Design review: a minibinder against a DUF3168 domain-containing protein

The target is a DUF3168 domain-containing protein from Eubacteriales, and the sequence used here may be a single domain of it. Its site is a face of beta strands bordered by loops, with a mix of hydrophobic, polar and acidic side chains.

Target sequence: MTLKDIKQAVNLTLKESYPGTKIYGPDTIEGYTRPSFFVYVTQTFSERTKNAVHKNVEIEIDLIQKRSDELAAMEFFEKMEFVFGYKLEVGSRKLNTDNINCMFEGENNNIPVVTFEVEFWDEVKKEDNSEIMKNMEMRQEVGN

Starting design, a helical minibinder of 68 residues: SMFFKEKLVQHLAKIYVQKYLENRSVPLEEIIEMAKDVVREKLGNSPDFLKMVGDLTRENLKKKLAKQ

A model of the two together, with the target as the first chain:
Amino acid sequence: MTLKDIKQAVNLTLKESYPGTKIYGPDTIEGYTRPSFFVYVTQTFSERTKNAVHKNVEIEIDLIQKRSDELAAMEFFEKMEFVFGYKLEVGSRKLNTDNINCMFEGENNNIPVVTFEVEFWDEVKKEDNSEIMKNMEMRQEVGN
Amino acid sequence: SMFFKEKLVQHLAKIYVQKYLENRSVPLEEIIEMAKDVVREKLGNSPDFLKMVGDLTRENLKKKLAKQ
């Protein structure tokens, strides 16, 4: 299971709840539309044993509103707790979600932000153990 | 805007802390230089963001080690 797989699952769930709302990633720093989401997926833990890899992945979802709207932000928090608060379906797998947190960020403390985590184990394929890591990191995986 | 540039830098700092922890034989300062290379590519040669990614990577590492 890759970070790309997890991000695609998050994006699918967001599109089901908010059809027509654009979703952006870390490479977008300007030129985005409103309303929109920004989604960040970060592996925060990886421990490899002989036969398995144990991973923890943090997901952050920022709501970029057309106008600051506290009631709409509260509705967004409730929806996110409903759709992400228990499990995330990633392909055929159902991952338990944990530590869902809803908060405001930004200079004016008015950008709604939701974070949560998924924790899982993957099998290590002995013939293919170097390929799985290529998609987890931008510079290091490319620059090695 | 400044918010999204800072989010990118924060995101990179999290990535590179994990990268260091997965292979601690590579010195931390070499890991930080890799993160700075990405900052240069995406945000330009900004001294403030280059310093920020280094500082956040070191701070995030300290926090992770303190929780162990």

All structures and effects described here are computed, not measured, and come from assessing the interface of each predicted complex. Each mutant is made from the running best and compared with it, beginning with the starting design.

1. Q18Y and K19N change neighbouring residues in binder helix 1, where Q18 rests on target T44 and F45, and K19 on target Q140. Predicted binding is essentially unchanged, and neither substitution is kept. Y18 lies along target Q43 through S46 and hydrogen bonds to Q43, but binder E22 loses its own bond to that residue, and N19 only grazes target E137 and M138. Gains and losses may cancel.

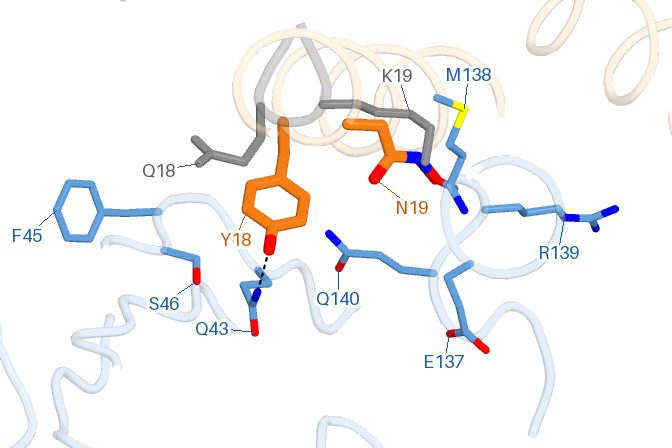
Q18Y and K19N near target Q43, F45, S46 and Q140, with old side chains in gray, new ones in orange and target residues in blue. Dashes in these pictures mark polar contacts in a single prediction; the text follows the consensus of the predictions, so the two can differ.

2. F3S replaces a helix 1 phenylalanine that sits against target G106 and I111. The result is a large predicted loss. The mutant cannot be placed reliably on the target, so its contacts are unknown, but serine is probably too small to cover the surface that the ring does.

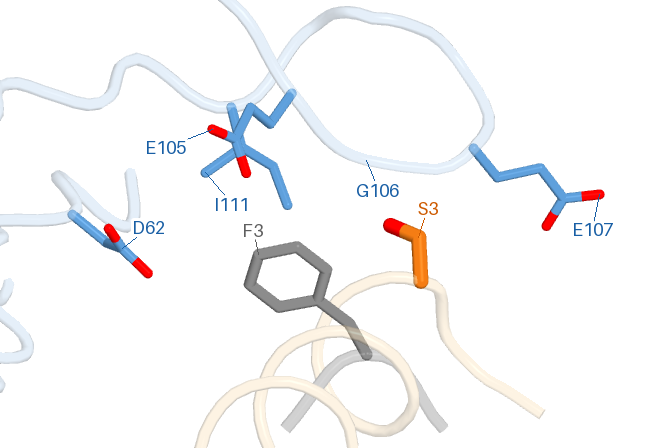
F3S beside target E105, G106 and I111.

3. V38G removes a helix 2 side chain that has no consistent contact with the target. Predicted affinity stays about level, and the valine is retained. Glycine makes no stable contact either, and a new one between binder K14 and target T42 brings no evident benefit.

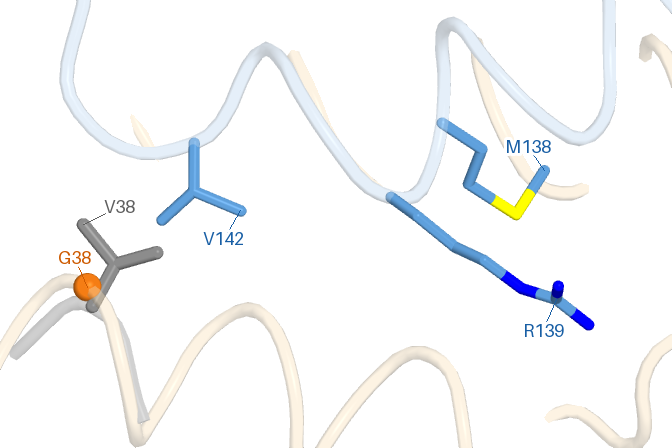
V38G with target M138, R139 and V142.

4. K19Y changes the helix 1 lysine that touches target Q140, while E41D shortens a helix 2 residue with no regular partner on the target. Predicted binding is about the same, so the pair is set aside. Y19 merely brushes target K134, and D41 remains unengaged. Binder K14 picks up target T42 as binder Q18 loses its packing on T44, which may be an even trade.

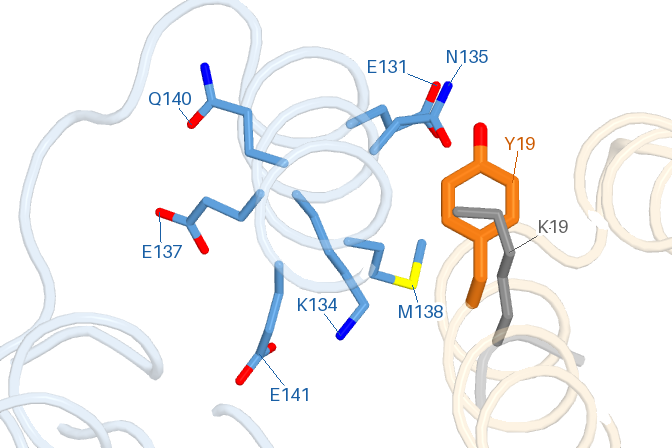
K19Y with target K134, M138 and Q140.

5. K7R exchanges one positive side chain for another in helix 1. The lysine lies against target Y40 and forms salt bridges with target E60 and E105. Predicted affinity falls, and no dependable binding pose emerges. Charge alone seems insufficient: arginine's broad guanidinium group may fit between the two carboxylates less well than lysine's compact amine.

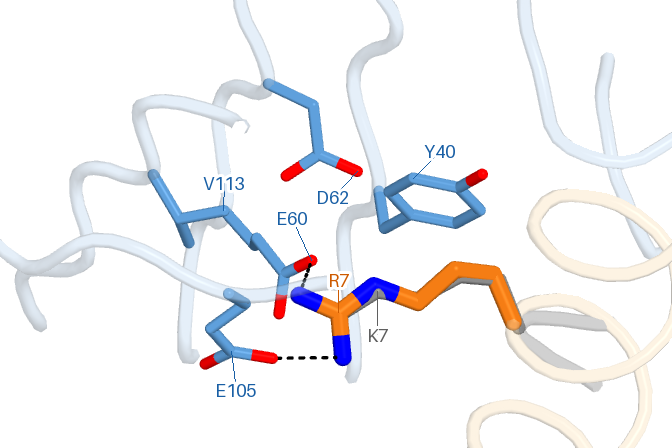
K7R among target Y40, E60, D62 and E105.

6. K7T puts a short, neutral, branched residue in place of the same lysine, the partner of target Y40, E60 and E105. Predicted affinity is far lower. The mutant's placement is uncertain, but threonine cannot form salt bridges and probably lacks the reach to cover Y40.

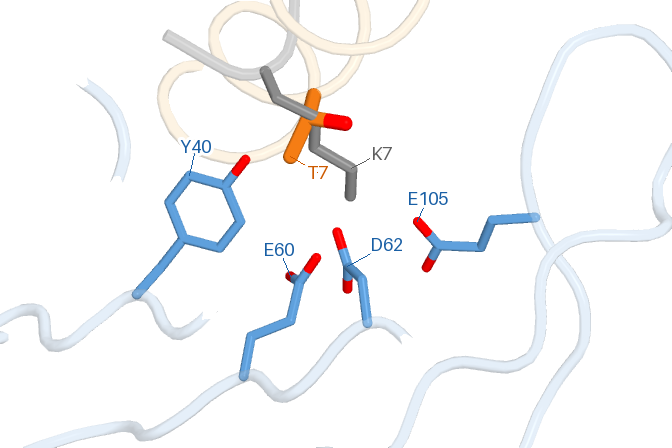
K7T among target Y40, E60, D62 and E105.

7. H11T alters the next turn of helix 1, where histidine packs against target P26 and Y40 and hydrogen bonds to target T42. The substitution is predicted to weaken binding, and it yields no trustworthy pose. Threonine can still form hydrogen bonds, so the loss of the ring's packing surface is a plausible cause.

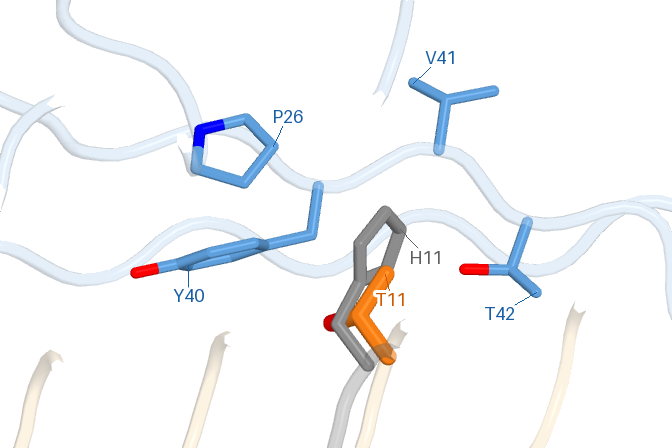
H11T beside target P26, Y40 and T42.

8. L43Y places an aromatic ring in helix 2, where leucine touches target I29. Predicted binding is reduced. The complex is too uncertain to show why, though a larger, more polar side chain may fit poorly against I29.

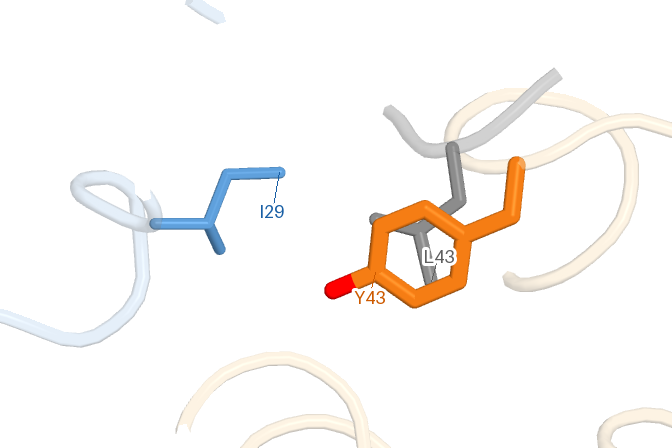
L43Y next to target I29.

9. K5L replaces a helix 1 lysine that also leans on target I29. Predicted affinity is lower, and the binder's position is poorly defined, leaving no contacts to explain the result. A hydrophobic partner on the target does not guarantee that a more hydrophobic residue will suit it.

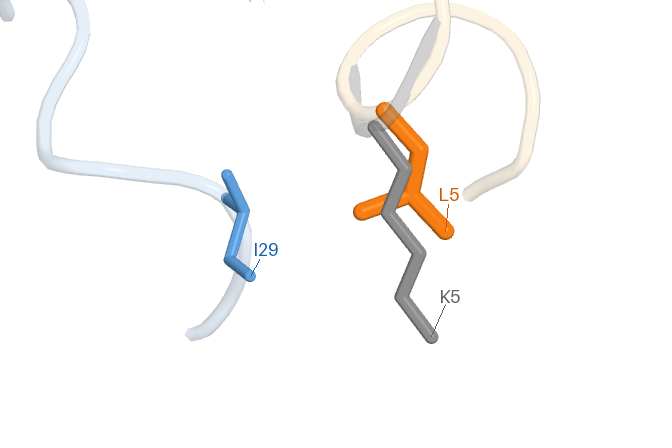
K5L next to target I29.

10. K7A trims to a methyl group the lysine that meets target Y40, E60 and E105. Predicted affinity falls steeply. There is no reliable model of the bound mutant, but the result matches that of K7T, suggesting that this position needs both length and positive charge.

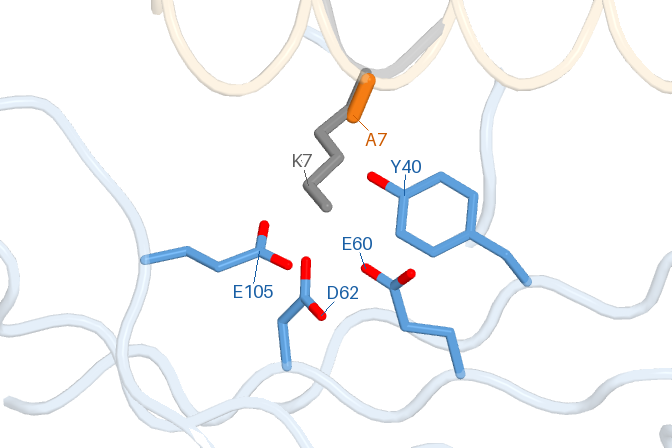
K7A, laid onto the earlier design's pose, with target Y40, E60, D62 and E105.

11. D37E and V38A change adjacent helix 2 residues, neither in sustained contact with the target. Predicted binding is effectively unchanged, and the starting design remains the running best. The new residues also stay out of the interface, which probably explains the tolerance, as with V38G.

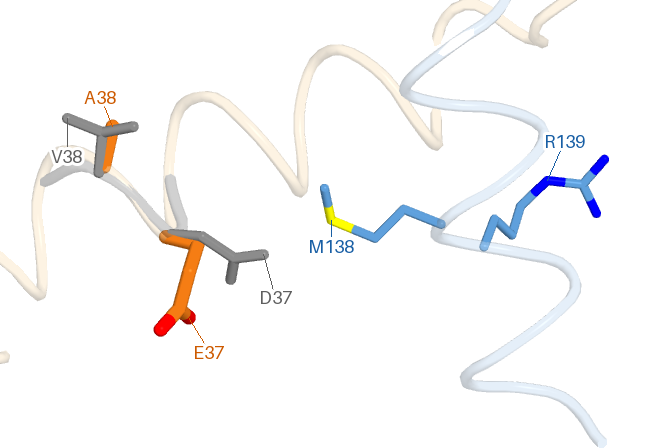
D37E and V38A with target M138 and R139.

12. K19G removes the helix 1 side chain that reaches target Q140. There is no clear predicted gain or loss, and the lysine stays. The binder shifts on the target, with G19 just skimming target I132 and M136. Together with the asparagine and tyrosine mutants, this suggests that position 19 contributes little.

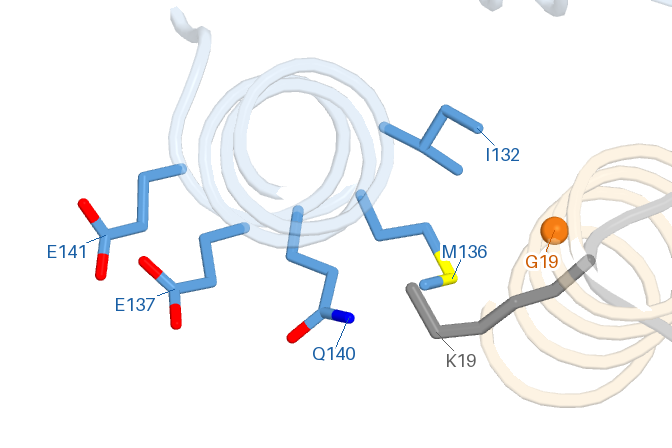
K19G with target I132, M136 and Q140.

13. H11Y puts a larger ring where histidine contacts target P26 and Y40 and hydrogen bonds to target T42. Predicted affinity rises, and this mutant becomes the running best. Y11 keeps the packing on P26 and Y40 without the hydrogen bond. Along the binder helix, L8 gains contact with target I29 and K14 with target T42, while Q18 trades target F45 for Q43. A broader aromatic face probably suits the target's proline and tyrosine rings, and may help seat the helix.

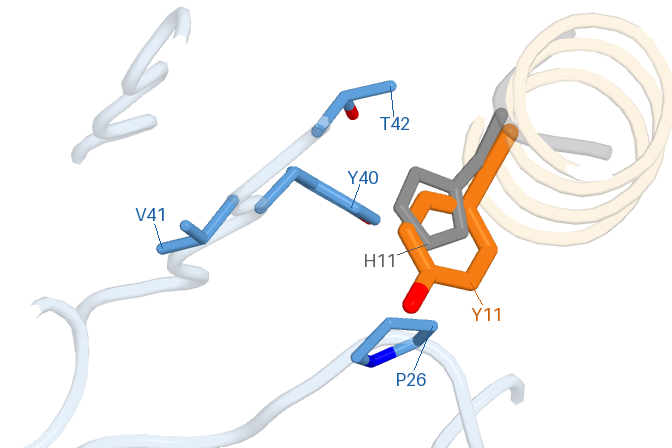
H11Y beside target P26, Y40 and T42.

14. F3Y and E22Q change opposite ends of helix 1. F3 rests on target G106 and I111, and E22 hydrogen bonds to target Q43. Predicted binding is greatly improved, and both substitutions join H11Y in the running best. Y3 preserves the ring's contacts, adds packing on target E105 and hydrogen bonds to target D62 and E105, whereas Q22 has only glancing contact with target Q43 and S46. A hydroxyl placed among carboxylates is the likelier explanation, but neither substitution is tested alone, so the credit cannot be assigned.

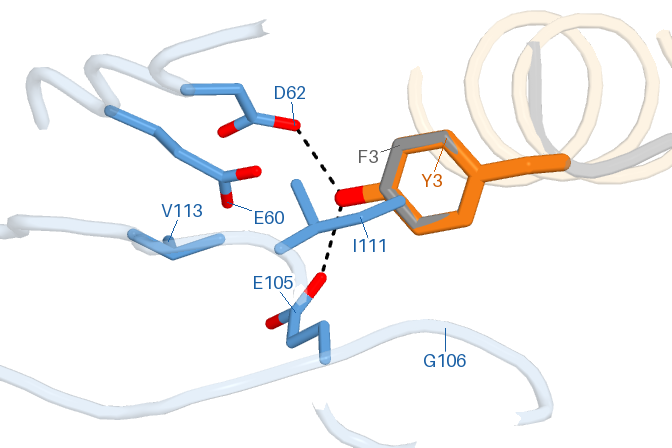
F3Y among target D62, E105, G106 and I111.

15. K7R is now made with Y3 and Y11 present, the lysine still packing on target Y40 and pairing with target E60 and E105. This brings a large predicted loss. R7 holds on to Y40 and E60 but has no salt bridge to E105, and binder Y3 also loses its hydrogen bond to that glutamate. The bulkier head group appears to disturb a network in which binder positions 3 and 7 share one target residue.

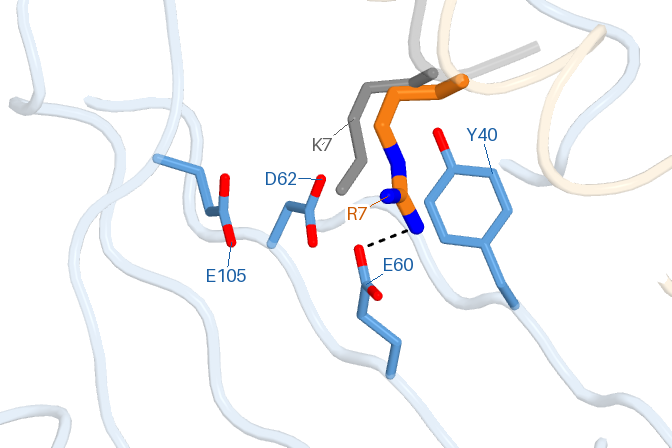
K7R with target Y40, E60, D62 and E105.

16. F4L puts a smaller, aliphatic side chain in helix 1, where phenylalanine nestles among target I29, Y32, F38 and I64. Predicted affinity is higher, and the substitution is carried into the running best. L4 touches I29, Y32 and F38 but no longer reaches I64. The contacts alone do not explain the gain, though leucine may fit this hydrophobic patch with less strain.

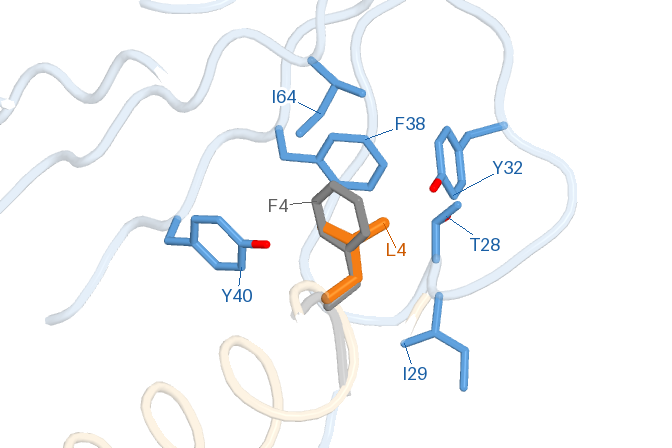
F4L among target I29, Y32, F38 and I64.

17. Y11E introduces a carboxylate in place of the tyrosine, which in the running best lies against target P26, Y40 and T42. Predicted binding is sharply reduced, and the tyrosine stays. E11 still touches P26 and Y40, and it hydrogen bonds to T42 as histidine does. That bond apparently cannot make up for the missing ring, and a negative charge may be unwelcome near the target's acidic residues.

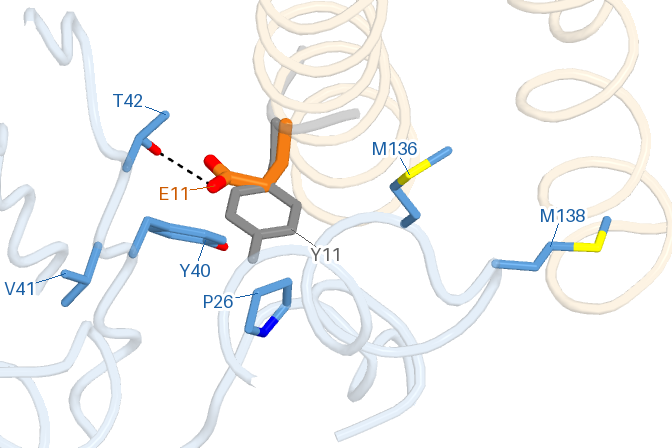
Y11E beside target P26, Y40 and T42.

The best design overall comes from mutant 16. It carries F3Y, F4L, H11Y and E22Q, its predicted affinity is far higher than that of the starting design, and its interface is modelled with confidence.

Final sequence: SMYLKEKLVQYLAKIYVQKYLQNRSVPLEEIIEMAKDVVREKLGNSPDFLKMVGDLTRENLKKKLAKQ

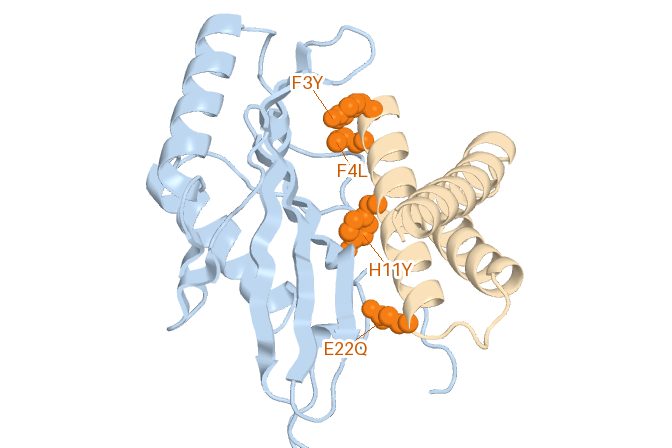
The whole final complex, with the target in pale blue, the binder in pale orange and the side chains that differ from the start as orange spheres.

The predictions favor a binder that lays helix 1 across the target's strands, with positions 3, 4, 7 and 11 carrying the interface. Position 3 calls for an aromatic ring against target G106 and I111, and in the best design its tyrosine hydroxyl also bonds to target D62 and E105. Position 4 does better with leucine than with phenylalanine against target I29, Y32 and F38. Position 7 favors lysine over every alternative tried, lying on target Y40 and bridging E60 and E105. Position 11 prefers a ring over target P26 and Y40, with tyrosine ahead of histidine.

Around this core, binder K5, L8 and L43 gather on target I29, and binder S1 makes a backbone hydrogen bond to it. Binder K14 pairs with target E58, and binder Q18 and K64 bond to the backbone of target T44, although the value of these polar contacts is not tested separately. Binder positions 19, 37, 38 and 41 tolerate the substitutions tried, with no predicted gain. The predictions argue against serine at position 3, arginine or a short neutral residue at 7, threonine or glutamate at 11, leucine at 5 and tyrosine at 43.